Mutational analysis of a nanobody designed against diphthamide biosynthesis protein 3

A site that mixes acidic side chains and exposed backbone with proline, methionine and tyrosine poses two chemical problems at once. A binder must cover the nonpolar surface, and it must also offer new partners to any polar groups that it shields from water. The target here, diphthamide biosynthesis protein 3 from flowering plants (Mesangiospermae), presented such a site to a nanobody of 118 residues. Nothing was measured: all structures and outcomes below were computed predictions.

Target sequence: MQGNYLASKNLKSARDQMSYDDVEIEDMEWNEKLQAFTYPCPCGDLFQITKKELRLGEEIARCPSCSLYITVIYNTEDFADSNRKNKNIEPPKRQPVAVT

Starting nanobody sequence: QVQLVESGGGLVQPGGSLRLSCAASGFTISSYSMTWVRQAPGKGPEWIAVINKGGNIFRTDSTKGRFTISRDNAKNTLYLQMTSLKPEDTALYYCAKNPDGKGAGFYRGPGTQVTVSS

The two are predicted to dock like this:
């Protein structure tokens, strides 16, 4: 059938083989200043994927300090741009782990 | 309960070799991305090698291919084969598992000391 315009919509299998990990977005930490979800990188920095990237359907969170990346698992409809009905699809908020 | 216990460190001369082991319990190592990390005194942690769930291996450039990660799923054990050791490889080496949720970072063991000195 029609390859997706970017046969790259199926990049998932190739990226899944080469990504550091597949991470559910619920396991990532929201950073309000960056407007991005973050996840610990083994290099000591953070993988990041911004709200803007999520709205565009991006699935790759990259580390700014090294070449590792993760595949982010999320429901793309949670962040899709809904032109006519709503405009603020906010990512789920998460408390810092130190809630004790 | 998740537990990681490293072993195999010690004192070795430059040019020598060591094989580190990381015995895991409380989880299945093949279900996670597993990482060897080292930390020298006064420095931050440095990842050395990763084996992900699919068995793909990543190595940091700083070791120039001298270190090889592997795992034995039947023994639930992670390995690091180190060769051509140099004094700058002196550090505490530990294995790490990705956290199940967000928070302070990786689950890791207490580590095993590697000291490379003539």
């Amino acid at each position: 059938m029609q390859g997706n315009y970017l046969a790259s919509k199926n990049l998932k299998s190739a990226r899944d083989q080469m990504s550091y990990d597949d991470v559910e977005i619920e396991d990532m930490e929201w950073n309000e200043k960056l407007q991005a979800f973050t996840y610990p990188c083994p290099c000591g920095d953070l993988f990041q994927i911004t709200k803007k990237e999520l709205r565009l359907g991006e699935e790759i969170a990259r580390c700014p300090s090294c070449s590792l990346y993760i595949t982010v698992i999320y429901n793309t409809e949670d962040f899709a741009d809904s032109n006519r009905k709503n405009k603020n699809i906010e990512p789920p908020k998460r408390q810092p782990v130190a809630v004790t | 309960q998740v537990q990681l216990v490293e072993s195999g460190g010690g004192l070795v001369q430059p040019g020598g070799s060591l094989r580190l082991s990381c015995a895991a319990s409380g989880f299945t190592i093949s279900s996670y991305s597993m990482t060897w990390v080292r930390q020298a005194p006064g420095k931050g942690p440095e990842w050395i090698a990763v084996i992900n769930k699919g068995g793909n291996i990543f190595r940091t450039d700083s070791t120039k291919g001298r270190f090889t990660i592997s795992r034995d799923n039947a023994k639930n054990t992670l390995y690091l084969q180190m060769t051509s050791l140099k004094p700058e490889d002196t550090a505490l080496y530990y294995c790490a598992k990705n956290p199940d949720g967000k928070g302070a970072g990786f689950y890791r063991g207490p580590g095993t000391q590697v000291t490379v000195s003539s």

Residues are numbered sequentially along each chain, without an antibody numbering scheme, and CDR1, CDR2 and CDR3 denote the nanobody's three variable loops. Each mutant was made from, and compared with, the best design up to that point, called the reference. The starting nanobody was the first reference.

1. For binding to the target, T35S was predicted to be harmful. Thr35 in CDR1 had rested against target Pro42, whereas the serine mutant could not be placed reliably on the target. Serine keeps the hydroxyl of threonine but lacks its methyl group, which suggested that this small piece of nonpolar surface helped to seat the binder.

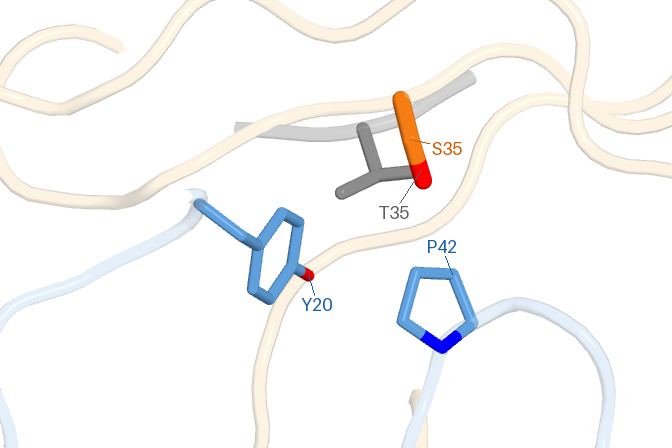
The T35S site beside target Tyr20 and Pro42, with the old side chain in gray, the new one in orange and target residues in blue. The close-ups each come from a single predicted structure, whose polar contacts are dashed; a bond that most other predictions lack is treated as absent in the text.

2. The sequence containing N56Y was predicted to bind the target more tightly. Asn56 in CDR2 had formed a hydrogen bond to the backbone of target Gln17; the tyrosine instead lay against Gln17 and Met18. A broad ring covering these residues was probably worth more than the original polar contact. This mutant became the reference.

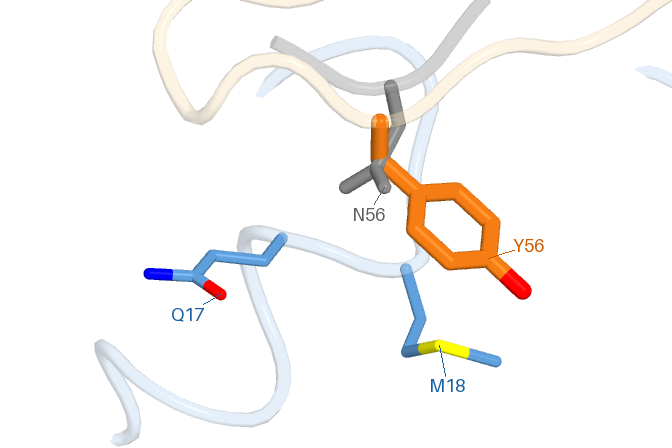
The N56Y site with target Gln17 and Met18.

3. Introduced into the reference, N52M severely impaired predicted binding. Asn52 in CDR2 had been hydrogen-bonded to the target backbone at Gln17 and Ser19, and with methionine there was no dependable model of the complex. The longer, nonpolar side chain presumably could not stand in for a compact amide next to polar backbone.

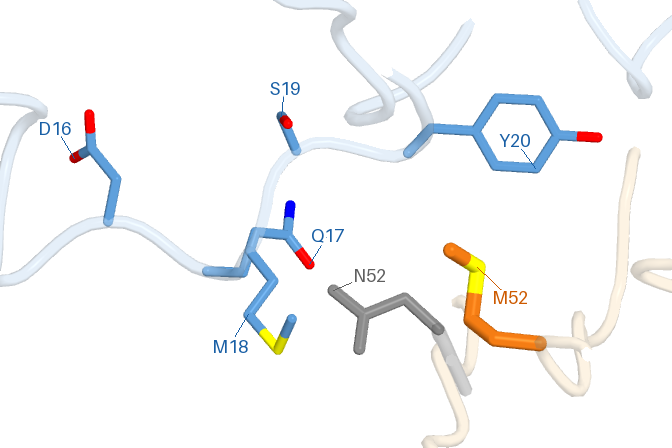
The N52M site with the target segment from Asp16 to Tyr20.

4. With A104M, computed binding held about level. Alanine and methionine at this CDR3 position both only grazed target Pro40, so the added nonpolar bulk apparently found little to cover. The mutation was not carried forward.

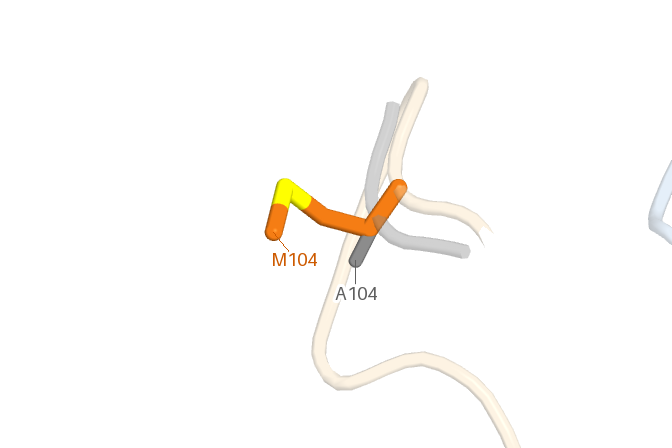
The A104M site, with no target residue near enough to be drawn.

5. According to the structural model, Y56K/P99S decreased binding. In CDR2, Lys56 still met target Gln17 but lost the tyrosine's contact with Met18. In CDR3, Pro99 had lain against target Tyr39 and Pro40 and made a backbone hydrogen bond to Tyr39, which Ser99 merely brushed. New hydrogen bonds from binder Asn52 to the target Asp16 backbone and from binder Asn98 to target Tyr20 evidently did not compensate. Either mutation, or both, could have caused the decline.

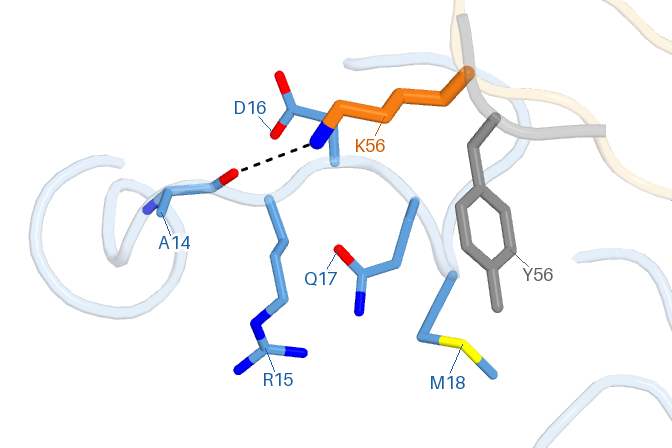
The Y56K site with the target segment from Ala14 to Met18.

6. For predicted binding, G103R/F106T was very harmful. Both positions lie in CDR3, where Gly103 had only skirted target Glu29, while Phe106 had covered target Pro40, Cys41 and Pro42. The mutant had no well-defined binding mode. Threonine may have been too small and polar for that patch, although a bulky arginine in place of flexible glycine could also have distorted the loop.

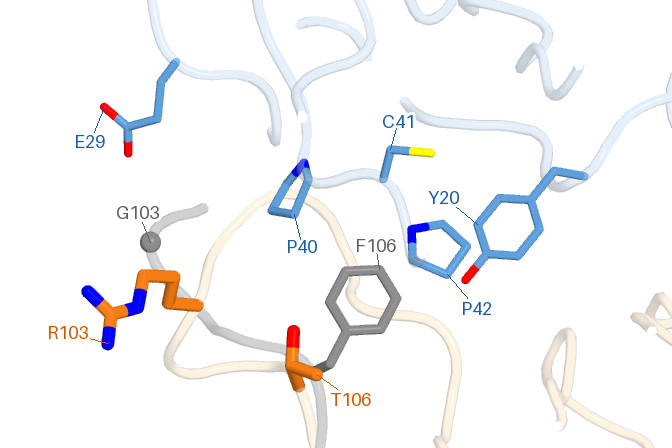
The G103R/F106T sites, laid onto the reference pose, with target Tyr20, Glu29 and Pro40 to Pro42.

7. The sequence containing P99V/F106M bound more tightly in the model. In CDR3, Val99 kept none of the proline's contacts with target Tyr39 and Pro40, and Met106 retained target Pro40 and Pro42 but not Cys41. Binder Asn98 exchanged its hydrogen bond to target Asp21 for one to Tyr20 and settled against Tyr39. Binder Thr35 gained contact with target Pro42, while framework Trp47 lost target Cys43. The benefit may have come from this wider rearrangement, and neither mutation could be credited alone. Both joined N56Y in the new reference.

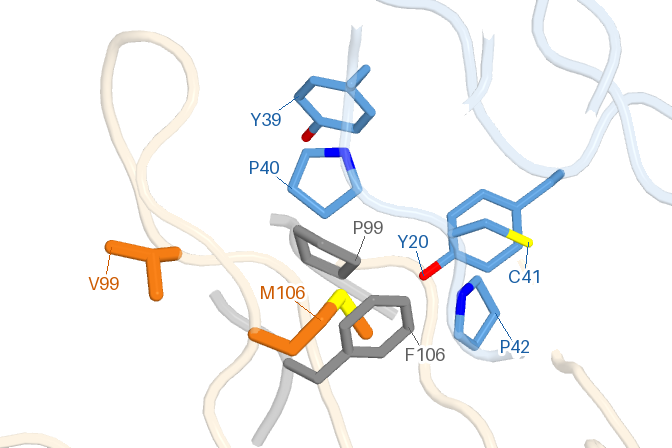
The P99V/F106M sites with target Tyr20 and Tyr39 to Pro42.

8. Placed in this reference, N98H impaired predicted binding. Like the asparagine, His98 in CDR3 hydrogen-bonded to target Tyr20 and lay against Tyr20 and Tyr39. At target Pro40, however, simple packing replaced a hydrogen bond to the backbone. The amide seemed better shaped than the imidazole ring to satisfy both polar partners at once.

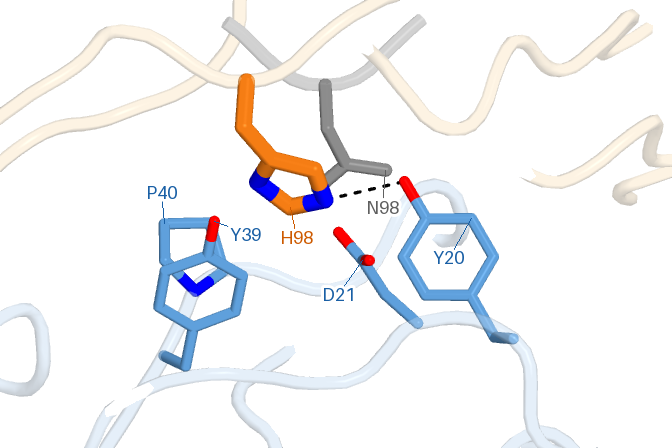
The N98H site with target Tyr20, Asp21, Tyr39 and Pro40.

9. With S33Y, computed binding worsened sharply. Ser33 in CDR1 had sat against target Tyr20 and formed a hydrogen bond to its backbone. No credible complex emerged for the mutant, most likely because so close an approach left no room for an aromatic ring.

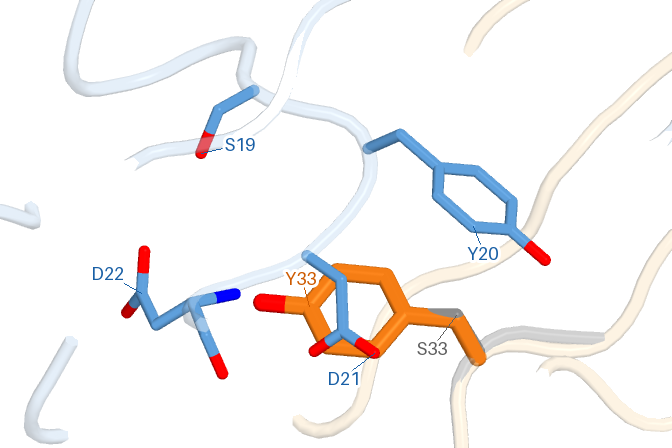
The S33Y site, laid onto the reference pose, with target Ser19 to Asp22.

10. According to the model, Y56K/G103D greatly decreased binding. Binder Tyr56 had rested on target Gln17, and binder Gly103 had by now formed a backbone-to-backbone hydrogen bond with target Asp27. The mutant's position on the target was uncertain. Aspartate could have been repelled by this acidic part of the target, compounding the loss of the ring at position 56, but the two effects were not separated.

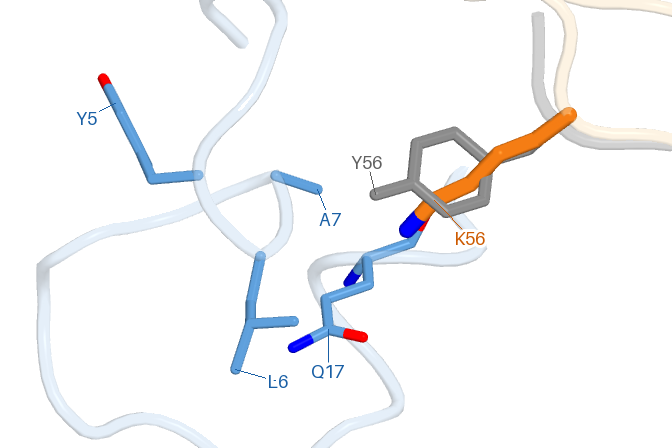
The Y56K site, laid onto the reference pose, with target Tyr5, Leu6, Ala7 and Gln17.

11. For binding to the target, F58I was predicted to be beneficial. Phe58 in CDR2 had touched target Met18 and Ser19, whereas Ile58 touched Met18 alone. The contacts therefore did not explain the gain, although a smaller branched side chain may have fitted more comfortably beside the methionine. F58I was added to the reference.

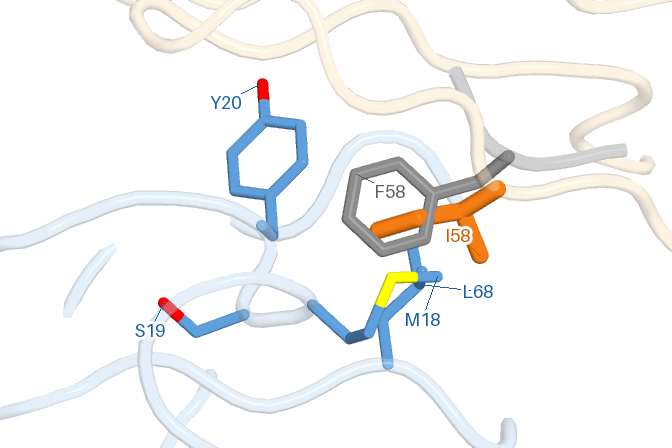
The F58I site with target Met18, Ser19, Tyr20 and Leu68.

12. The sequence containing G105F was predicted to bind far more loosely. Gly105 in CDR3 had made only glancing contact with target Pro40, yet its replacement left the complex poorly defined. Glycine takes little space and permits unusual backbone angles, so phenylalanine may have crowded or reshaped the loop next to binder Met106.

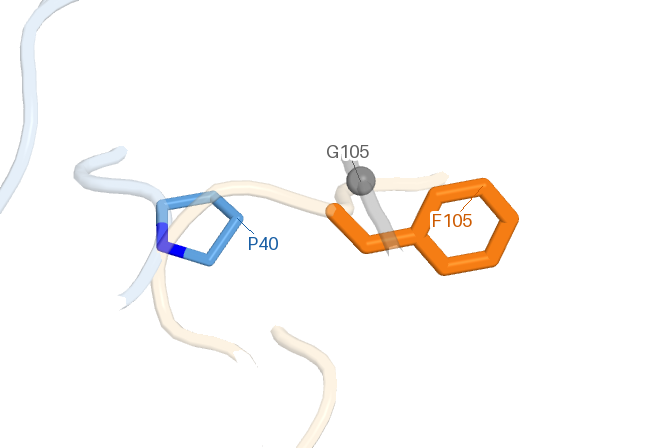
The G105F site, laid onto the reference pose, with target Pro40.

13. Swapped into the reference, V50Y/K53Y severely impaired modelled binding. In CDR2, Val50 had packed against target Tyr20, and Lys53 had formed a salt bridge with target Asp21. The mutant could not be positioned with confidence. Crowding at position 50 and loss of the positive charge at position 53 were both plausible causes, and neither was tested alone.

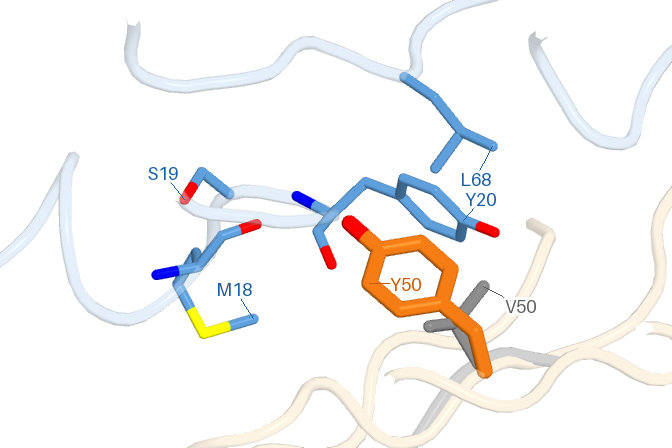
The V50Y site, laid onto the reference pose, with target Met18, Ser19, Tyr20 and Leu68.

14. With I57F/N98Y, predicted binding became much worse. Ile57 in CDR2 had scarcely reached target Met18, whereas Asn98 in CDR3 had lain against target Tyr39 and hydrogen-bonded to Tyr20 and the Pro40 backbone. The mutant yielded no reliable complex. The earlier histidine result made a large ring at position 98 the likelier cause, without excluding a contribution from I57F.

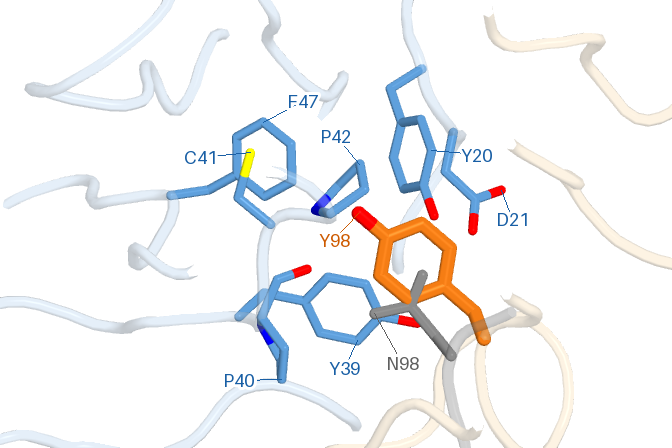
The N98Y site, laid onto the reference pose, with target residues including Tyr20, Asp21, Tyr39 and Pro40.

15. According to the structural model, I58V strongly decreased binding. Binder Ile58 had leaned on target Met18, and shortening it by one carbon left no convincing bound arrangement. Since phenylalanine had also ranked below isoleucine, the position appeared to favor a narrow range of size and shape, with valine perhaps too short to reach the target.

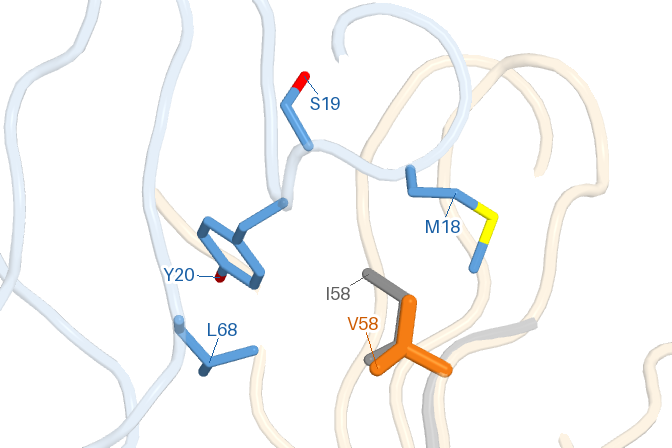
The I58V site, laid onto the reference pose, with target Met18, Ser19, Tyr20 and Leu68.

16. For computed binding, N52A/N98H was highly damaging. Both binder asparagines had formed hydrogen bonds to the target backbone, Asn52 at Gln17 and Ser19 and Asn98 at Pro40, and without them the binding mode was unresolved. N98H alone had done less harm, albeit in an earlier reference, which suggested that removing the amide at position 52 added to the cost.

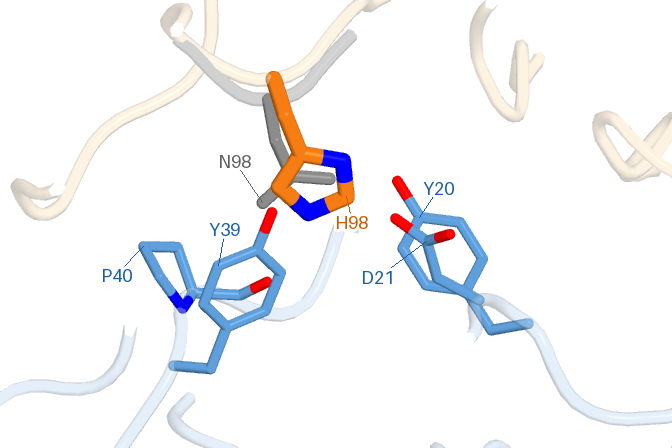
The N98H site, laid onto the reference pose, with target Tyr20, Asp21, Tyr39 and Pro40.

17. The sequence containing N52I was expected to bind much more weakly. Binder Ile52 lay against target Met18 and Tyr20, but the hydrogen bonds to the Gln17 and Ser19 backbone were gone. Binder Tyr56 also lost its packing and hydrogen bond with target Gln17, while binder Asn98 gained packing against target Tyr20. New nonpolar contact thus seemed a poor substitute for the amide, in keeping with the other mutants at position 52.

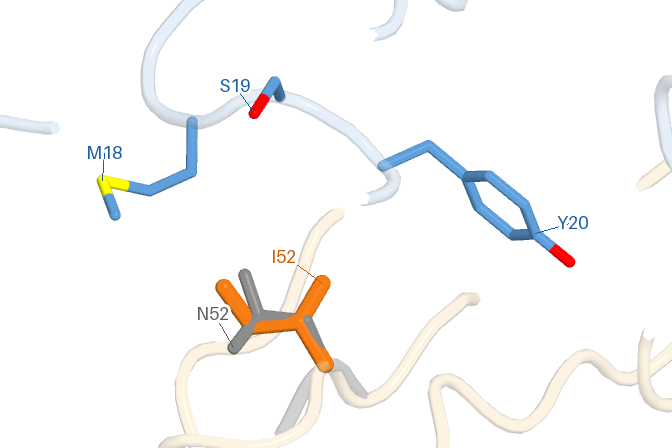
The N52I site, with the reference binder laid onto the new pose, beside target Met18, Ser19 and Tyr20.

18. Introduced into the reference, K102R did not appreciably alter predicted binding. Lys102 in CDR3 had only skimmed target Glu26 to Glu29, whereas arginine settled against Asp27, Met28 and Glu29 without forming a salt bridge. Binder Gly103 lost its backbone hydrogen bond with target Asp27, and binder Ile58 shifted from target Met18 to Leu68. Gains and losses may have cancelled, and Lys102 was retained.

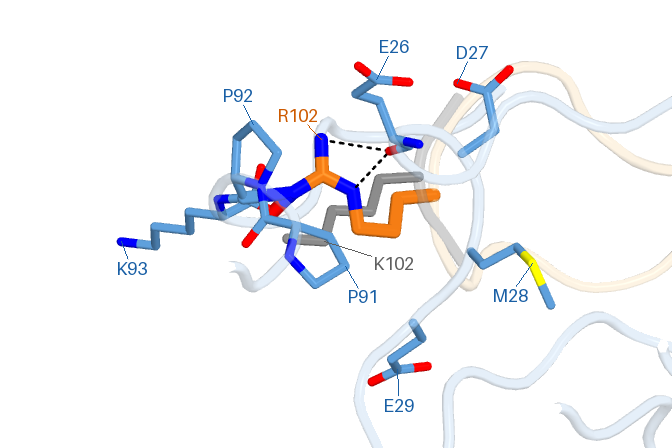
The K102R site, with the reference binder laid onto the new pose, beside target Glu26 to Glu29 and Pro91 to Lys93.

19. With S33P, modelled binding stayed about the same. Binder Pro33 lacked the serine's hydrogen bond to the target Tyr20 backbone but nestled against Tyr20 and Asp21. Binder Trp47, Ile58 and Asn98 gained contact with target Cys43, Leu68 and Tyr20, respectively. Meanwhile, Ile58 left target Met18, and binder Tyr56 and Gly103 lost their hydrogen bonds to target Gln17 and Asp27. Set beside S33Y, this suggested that compactness mattered more than hydrogen bonding at position 33. The reference was unchanged.

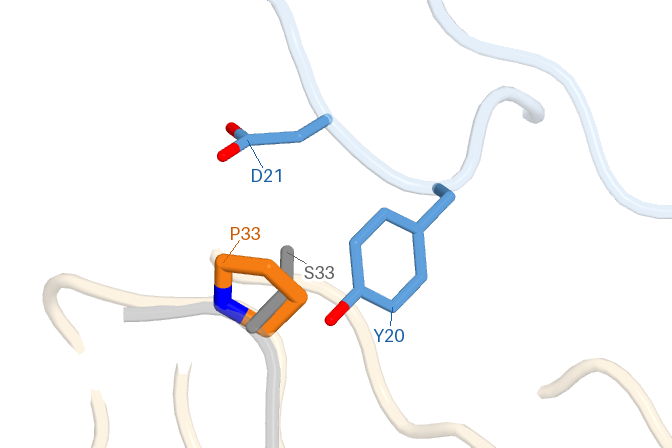
The S33P site with target Tyr20 and Asp21.

The best design overall was mutant 11, which carried N56Y/F58I/P99V/F106M. It ranked far above the starting nanobody in predicted binding, and its interface was modelled with confidence.

Final nanobody sequence: QVQLVESGGGLVQPGGSLRLSCAASGFTISSYSMTWVRQAPGKGPEWIAVINKGGYIIRTDSTKGRFTISRDNAKNTLYLQMTSLKPEDTALYYCAKNVDGKGAGMYRGPGTQVTVSS

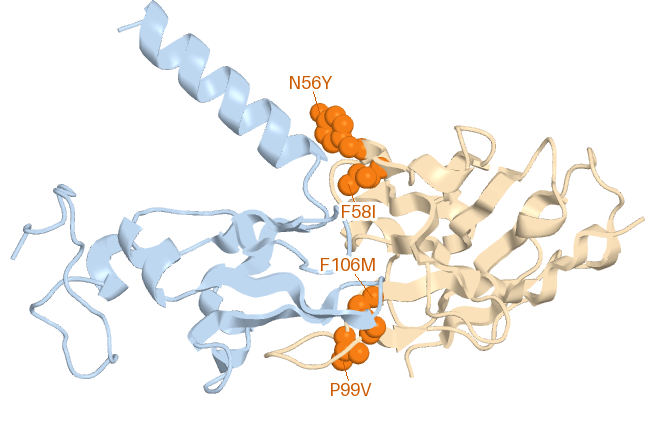
The whole final complex, with the target in pale blue, the binder in pale orange and the side chains that differ from the start as orange spheres.

Against this target, the predictions favored a binder with two compact amides directed at exposed backbone: Asn52 for target Gln17 and Ser19, and Asn98 for target Pro40, with a further hydrogen bond to Tyr20. Every mutant that replaced either one ranked lower. Around target Tyr20, they favored a small residue at binder position 33, either serine or proline. The best design also kept Val50 against that tyrosine and Lys53 opposite target Asp21, although these two were only varied together.

Around these polar contacts, the predictions favored closely fitted packing: tyrosine at binder position 56 over target Gln17, isoleucine at 58 beside target Met18, and threonine at 35 against target Pro42. Methionine at 106, favored jointly with valine at 99, covered target Pro40 and Pro42, while framework Trp47, never varied, lay against target Cys66 and Leu68. Larger side chains at binder positions 102 and 104 brought no predicted gain. The changes to avoid, by these predictions, were nonpolar replacements for Asn52, aromatic rings at positions 33, 98 and 105, and the trimming of even one carbon from Thr35 or Ile58.